# Nanobody mutations at the surface of a DUF47 protein

The target was a DUF47 family protein from Alphaproteobacteria.

Target sequence: MIYYGPPLAVETSENAGQLTRRIRNLIGTVALDCDCRQRVNDALQRFMTQEQQRHDRQCLLDARQHRASIAALVDLLGELEDVSWQEGDRSVFAELAHIFDDIARMAALGSAAMQMISHDGAVP

Starting nanobody, numbered sequentially along the chain: EVQLVESGGGVVQPGGSLRLSCAASGFTGRLGKMYWYRQAAGIERELIASITATGSADYADSVKGRFTISRDNSENTMYLQMNSLRAEDTGLYYCVKKSYYIDPSPNVSPTDHWGQGTLVTVSS

Co-folded model of the target and the binder:
């Protein structure tokens, strides 16, 4: 039996695993012979593998951009070398602190991206 | 929208004085060096003075001792006091601010913003 209904609605926040589960569940309501069922399962497995590889590549590209962002922020921190602890305008210290916070944020994002790639490779 | 607007240019006799202003708007903070460049007809733009957010200034040899750069962070404005003006100081004076673009991905990229310039003419 072949599904003839309207196209399935896909929520914009749904990841590939959630989408694949929804597709498998829907296909499970359709009577397929063993050969067709095997071919559908093989195609879904290939899709998941390809999406994992795309996700890993994107994580690496994101981390490279976070490294570049950290470098730009470190360049801005070069003004720290001109700052005296006796500065009359104390607000410069708050701005410098925000730059350190932004660097920490970029570093956390880079670490999370590397952990995502590491986890994907470790879980069968 | 970030914007730099120069003012204070005009015609002055040799030995006279002018004070240029650069009003900055739309920037999210005070950090980032600000610069004055000038361009005489038929010549490449020349960096003449720079100032950090904390007021550390540097000058080209051609203007040292005659020009004073200053910065009022509360008004987000930079000034160039030009004294003992000479014919060779004639040109279009540009305000430049080093800044950092932060996109909605939290990527940070350095960028320079340029004003449109204010004309200074030193003639007898």
């Amino acid at each position: 039996m072949i599904y003839y209904g309207p196209p399935l609605a896909v929520e914009t926040s749904e990841n590939a695993g959630q989408l694949t589960r929804r597709i498998r569940n829907l296909i499970g309501t359709v009577a397929l012979d063993c050969d067709c069922r095997q071919r559908v399962n093989d195609a879904l497995q290939r899709f998941m593998t390809q999406e994992q590889q795309r996700h890993d590549r994107q994580c690496l590209l994101d981390a490279r951009q976070h490294r570049a962002s950290i470098a730009a922020l470190v360049d801005l921190l070069g003004e720290l070398e001109d700052v005296s602890w006796q500065e009359g305008d104390r607000s410069v210290f708050a701005e410098l602190a925000h730059i350190f916070d932004d660097i920490a944020r970029m570093a956390a994002l880079g670490s999370a991206a590397m952990q995502m790639i590491s986890h994907d490779g470790a879980v069968p | 929208e970030v914007q730099l607007v120069e003012s204070g240019g005009g015609v002055v006799q040799p030995g006279g004085s002018l004070r240029l202003s650069c009003a900055a708007s739309g920037f999210t903070g005070r950090l980032g060096k600000m610069y004055w460049y000038r361009q005489a007809a038929g010549i490449e733009r020349e960096l003449i003075a720079s100032i950090t957010a904390t007021g550390s200034a540097d000058y080209a040899d051609s203007v040292k001792g005659r020009f004073t750069i200053s910065r009022d962070n509360s008004e987000n404005t930079m000034y160039l006091q030009m004294n003992s003006l000479r014919a060779e100081d004639t040109g279009l004076y540009y305000c430049v601010k080093k800044s950092y673009y932060i996109d909605p991905s939290p990527n940070v990229s350095p960028t320079d913003h340029w004003g449109q310039g204010t004309l200074v003419t030193v003639s007898s």

All structures and outcomes here were predicted by computation, and none was measured experimentally.

## CDR3 and the surface around target Met106

In trial 1, the predicted binding strength of the p.Pro106Trp variant grew greatly. The binder's CDR3 proline had rested on target Met106 and Leu109. Tryptophan kept both, reached Asp102 and Arg105, and made a backbone hydrogen bond to His66, while binder Ile102 and Asn107 also gained contacts. The broad indole probably covered helical surface that proline could not reach. This variant became the running best.

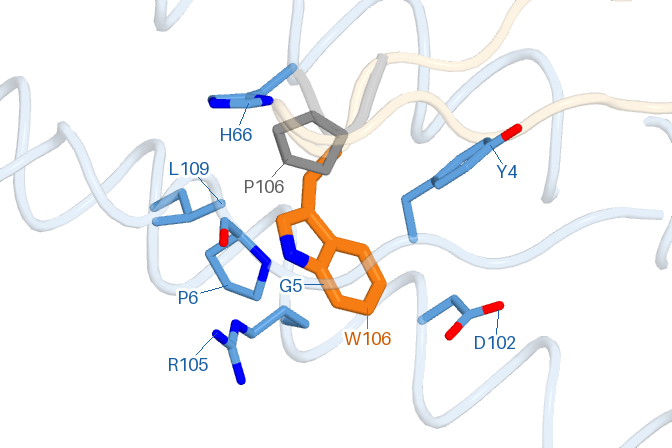
The p.Pro106Trp site, with the old side chain gray, the new one orange, and target residues including His66, Asp102, Arg105 and Leu109 blue. Each close-up shows one of several predicted models, with close polar atoms joined by dashes; the text follows the consensus of the predictions, so the two can differ.

## CDR1, CDR2 and the acidic patch

Trial 2 combined p.Arg30Ser + p.Thr54Met + p.Ile102Trp, and the modelled hold on the target was far looser. No reliable binding arrangement emerged. Binder Arg30 had formed a salt bridge with target Asp89, Thr54 had lain against target Asp82 and Val83, and Ile102 against target Asp102 and Met106. Lost charge pairing or added bulk could have been responsible, but the effects could not be separated.

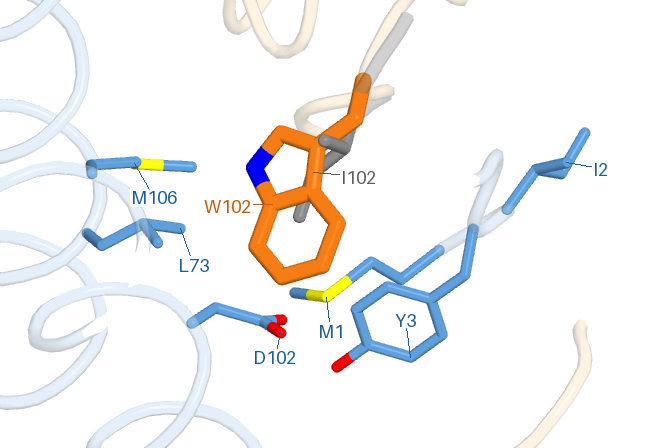
The p.Ile102Trp mutation, laid onto the earlier design's pose, near target Leu73, Asp102 and Met106.

Trial 3, p.Gly32Leu, was predicted to be strongly destabilizing for binding. This CDR1 glycine had made a backbone hydrogen bond to target Glu79, and with leucine the nanobody could not be placed with confidence. Such a close backbone approach probably left little room for a bulky side chain.

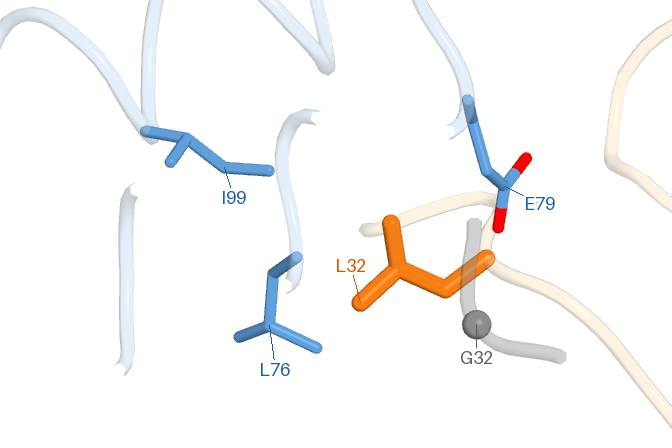
The p.Gly32Leu site with target Leu76, Glu79 and Ile99.

Computed affinity after p.Leu31Lys, in trial 4, stood far below that of the running best. Binder Leu31 had nestled among target Glu79, Val92, Glu95 and Leu96, whereas the variant found no convincing pose. Despite the nearby acids, the site seemed to call for nonpolar packing, and burying a charge against valine and leucine would be costly.

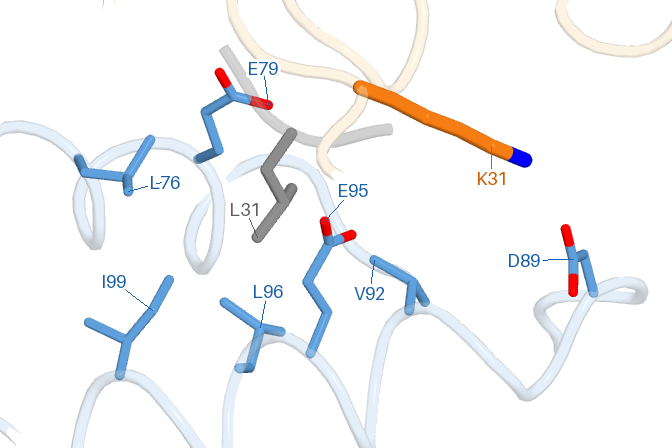
The p.Leu31Lys mutation, laid onto the earlier design's pose, among target Glu79, Val92, Glu95 and Leu96.

For the p.Thr54Lys variant of trial 5, predicted binding strength stayed about the same. In CDR2, lysine kept threonine's contact with target Asp82 but exchanged packing on Val83 for a salt bridge to Glu87. Elsewhere, binder His113 met target Tyr3 and binder Ser56 eased off Asp82. Gains and losses apparently cancelled, and threonine was retained.

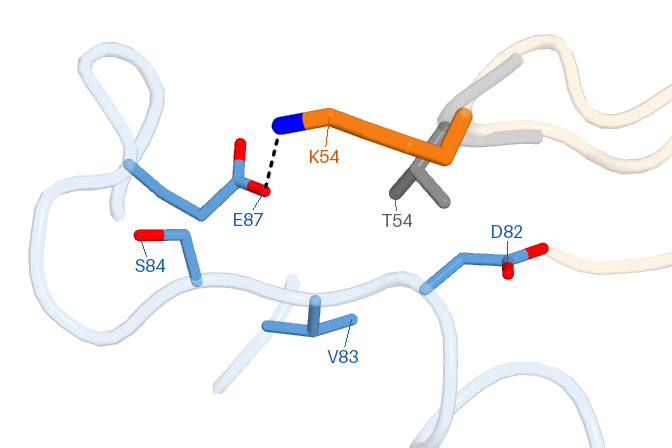
The p.Thr54Lys site with target Asp82, Val83 and Glu87.

## CDR1 and CDR3 across the helical face

Trial 6 introduced p.Gly29Ser + p.Trp106Pro + p.Val108Ile, and the predicted hold became much looser. No dependable pose remained. The reversion removed the binder's useful indole, while isoleucine enlarged a residue already fitted against target Ser69, Ala72, Leu73 and Met106. Since the starting design had docked with Pro106, the other mutations may have added to the damage.

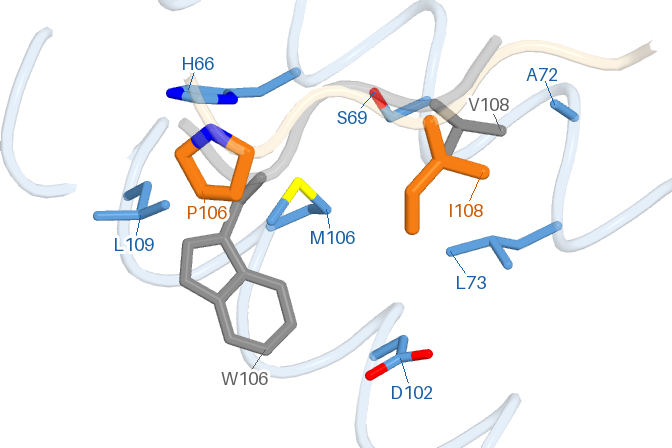
The p.Trp106Pro + p.Val108Ile sites with target Ser69, Leu73, Met106 and Leu109.

The computed verdict on trial 7, p.Asp103Ile, was destabilizing for binding. Neither residue at this CDR3 position touched the target consistently, so direct contacts did not explain the result. Binder Lys98 lost its salt bridge to target Asp75 and binder Ile102 left target Met106, perhaps because the loop shifted.

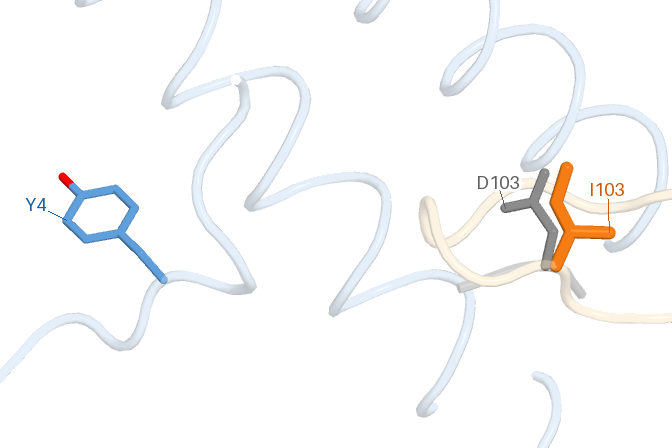
The p.Asp103Ile site with target Tyr4.

In trial 8, predicted affinity after p.Gly29Tyr stood above that of the running best. The CDR1 glycine had only grazed target Glu95. Tyrosine lay against target Leu73, Leu76 and Ile99 and hydrogen-bonded to Asp102, its ring and hydroxyl apparently suiting a hydrophobic patch with a polar rim.

Binder Asn107 gained hydrogen bonds to target Ser69 and the His66 backbone, and binder Pro110 met target Ala72, although the binder's Leu31 and Ser56 gave up some contacts. Tyr29 was carried forward alongside Trp106.

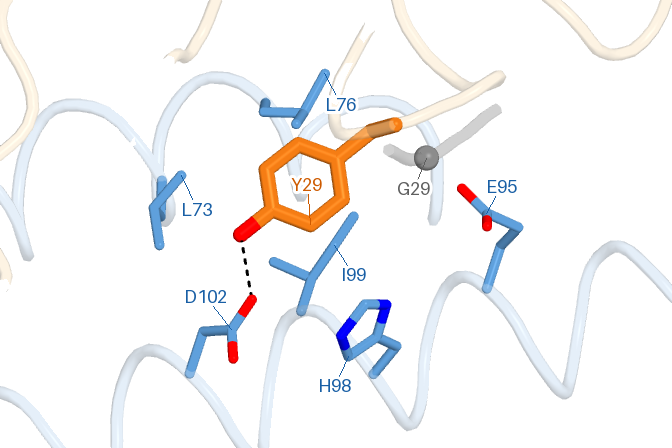
The p.Gly29Tyr site, with the old binder laid onto the new pose, near target Leu73, Leu76, Ile99 and Asp102.

With p.Pro110His in trial 9, the expected strength of binding shrank. The binder's proline had sat against target Ala72, which histidine scarcely reached. Binder Asn107 also lost its bonds to target Ser69 and the His66 backbone, and new contacts from binder Arg30 and Leu31 did not compensate. A polar ring was probably a poorer partner for alanine's methyl group.

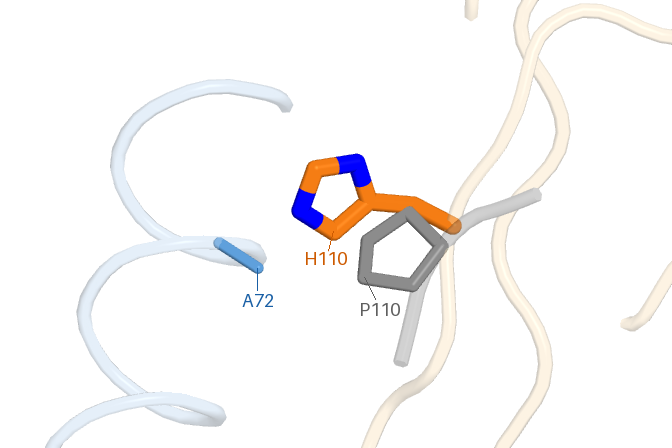
The p.Pro110His site with target Ala72.

Trial 10, p.Ile102Arg, loosened the modelled hold. The binder's isoleucine had leaned on target Asp102 and Met106, and arginine replaced that packing with a salt bridge to the aspartate. Along the loop, binder Asn107 lost hydrogen bonds to target Gln65, His66 and Ser69. The new charge pair seemed worth less than what it displaced.

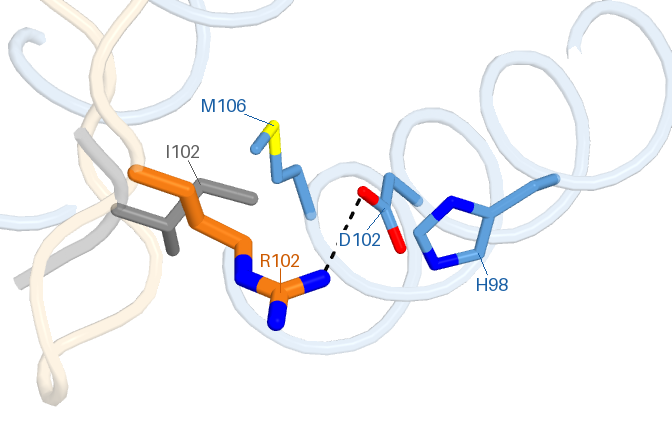
The p.Ile102Arg site with target His98, Asp102 and Met106.

In trial 11, p.Trp106Asp was computed to be severely destabilizing for binding, leaving no well-defined complex. Aspartate was presumably too small and polar to replace the indole over target Met106 and Leu109, and it would have brought a negative charge near target Asp102.

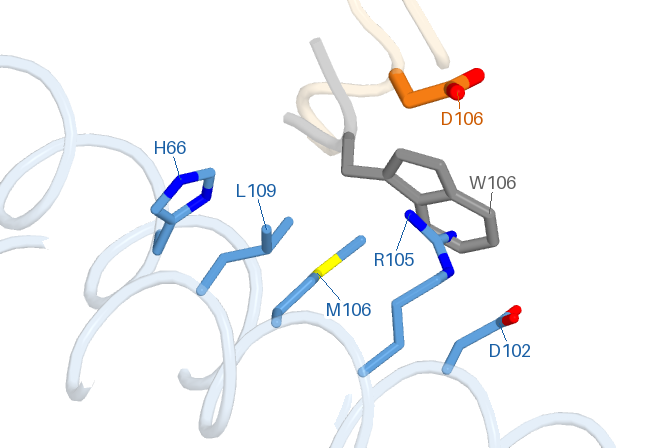
The p.Trp106Asp site with target Asp102, Arg105, Met106 and Leu109.

## The CDR2 edge and the helical face

Predicted affinity after p.Ser56Asn, in trial 12, stood roughly level with that of the running best. The binder's serine had only brushed target Asp82, whereas asparagine packed against it and formed a hydrogen bond. That bond may simply have replaced one to water. The mutation was not kept.

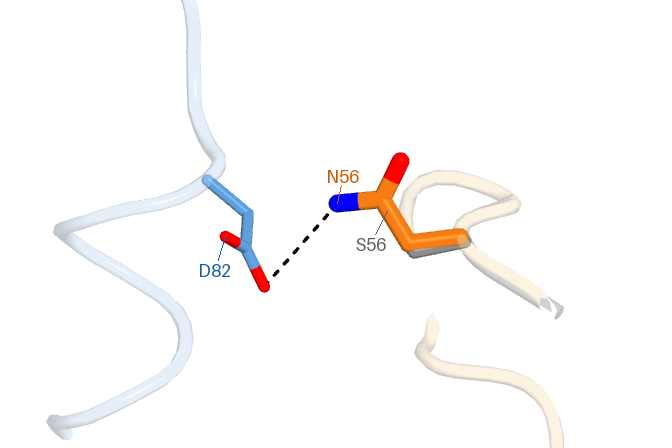
The p.Ser56Asn site with target Asp82.

For p.Tyr29Leu + p.Trp106Asn + p.Pro110Leu, in trial 13, predicted binding strength fell sharply. The variant had no trustworthy pose. The binder had lost Tyr29 from the target's Leu73, Leu76 and Ile99 patch and Trp106 from target Met106 and Leu109. This was a plausible cause, though the effect of leucine opposite target Ala72 could not be read separately.

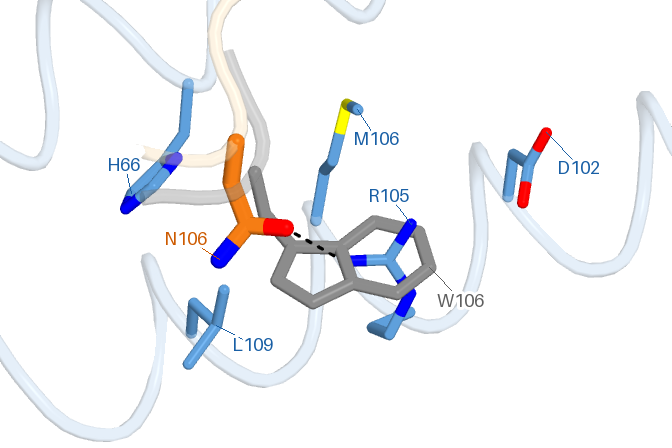
The p.Trp106Asn site with target His66, Asp102, Met106 and Leu109.

Trial 14, p.Thr52Asn, left the modelled hold neither appreciably tighter nor looser. The CDR2 threonine had made only glancing contact with target Glu79 and Asp82; asparagine rested on the former and hydrogen-bonded to the latter. The cost of shedding water may again have offset the gain, and the running best was unchanged.

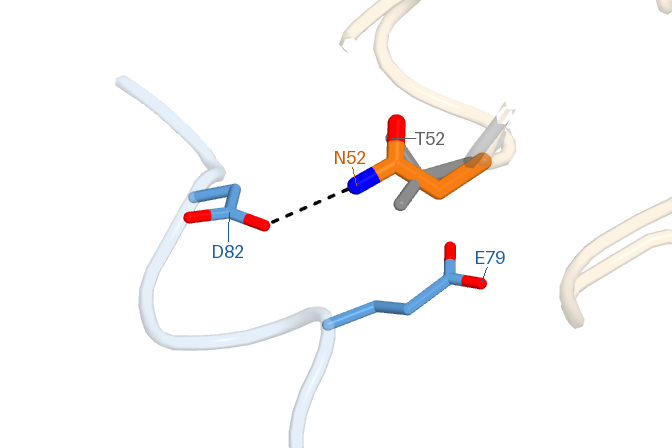
The p.Thr52Asn site with target Glu79 and Asp82.

Trial 15 brought together p.Tyr29Ser + p.Trp106Asp + p.Val108Ile, and the predicted verdict was heavily destabilizing. No credible docking was found. Small polar groups replaced the binder's Tyr29 and Trp106 rings, and the side chain facing target Ser69 and Leu73 grew. Aspartate at binder position 106 had been very damaging alone, so little could be concluded about the other mutations.

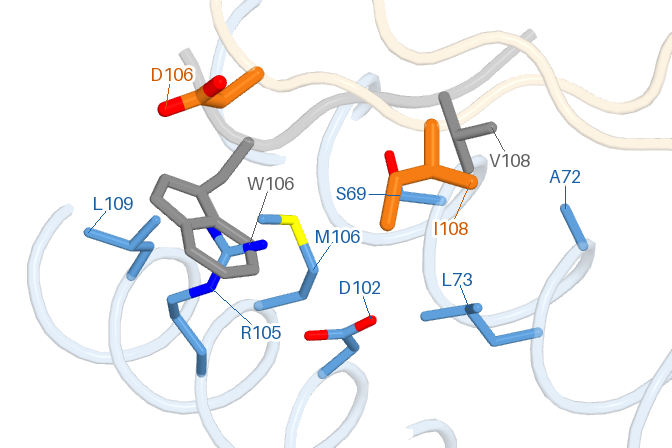
The p.Trp106Asp + p.Val108Ile sites with target Ser69, Leu73, Asp102 and Met106.

In trial 16, computed affinity after p.Lys98Arg + p.Asn107Phe + p.Pro110Leu stood above that of the running best. Binder Asn107 had hydrogen-bonded to target Gln65, His66 and Ser69; phenylalanine instead lay across Asp62, Gln65 and His66. Binder Leu110 preserved the contact with target Ala72, and neither lysine nor arginine at binder position 98 engaged the target steadily.

Binder Val108 shifted from target Leu73 to Met106, and binder Ile102 left target Asp102. The new aromatic packing may have outweighed the lost hydrogen bonds, but no mutation was tested alone. All three were kept.

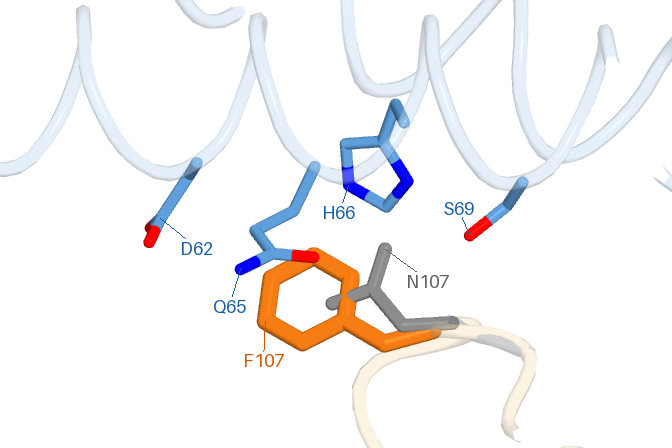
The p.Asn107Phe site with target Asp62, Gln65, His66 and Ser69.

## The interface as a whole

The best design overall carried p.Gly29Tyr + p.Lys98Arg + p.Pro106Trp + p.Asn107Phe + p.Pro110Leu. It was predicted to bind far better than the starting nanobody, with moderate confidence in the modelled interface.

Final sequence: EVQLVESGGGVVQPGGSLRLSCAASGFTYRLGKMYWYRQAAGIERELIASITATGSADYADSVKGRFTISRDNSENTMYLQMNSLRAEDTGLYYCVKRSYYIDPSWFVSLTDHWGQGTLVTVSS

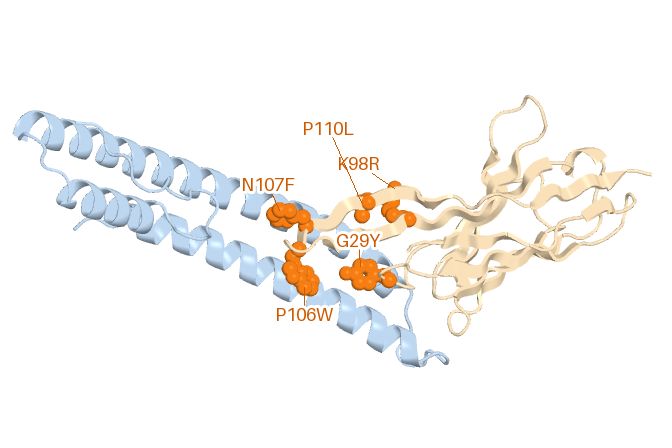
The whole final complex, with the target pale blue, the binder pale orange, and side chains that differ from the start as orange spheres.

The predictions favored aromatic side chains spread over the target's helices, above all binder Trp106 on target Met106 and Leu109, and binder Tyr29 on target Leu73, Leu76 and Ile99. They also favored nonpolar packing from binder Leu31 and Ile102, and glycine at position 32 beside target Glu79. Binder Phe107 and Leu110 were supported only in combination with Arg98, while Arg30, Tyr100 and Val108 made contacts that were never tested individually.

The models argued against charge at binder positions 31, 102 and 106, leucine's bulk at 32, isoleucine at 103 and histidine at 110. Extra polar contacts from CDR2 to target Asp82 or Glu87 made little difference. Acidic as this surface was, the predictions rewarded covering its hydrophobic patches more than pairing its charges.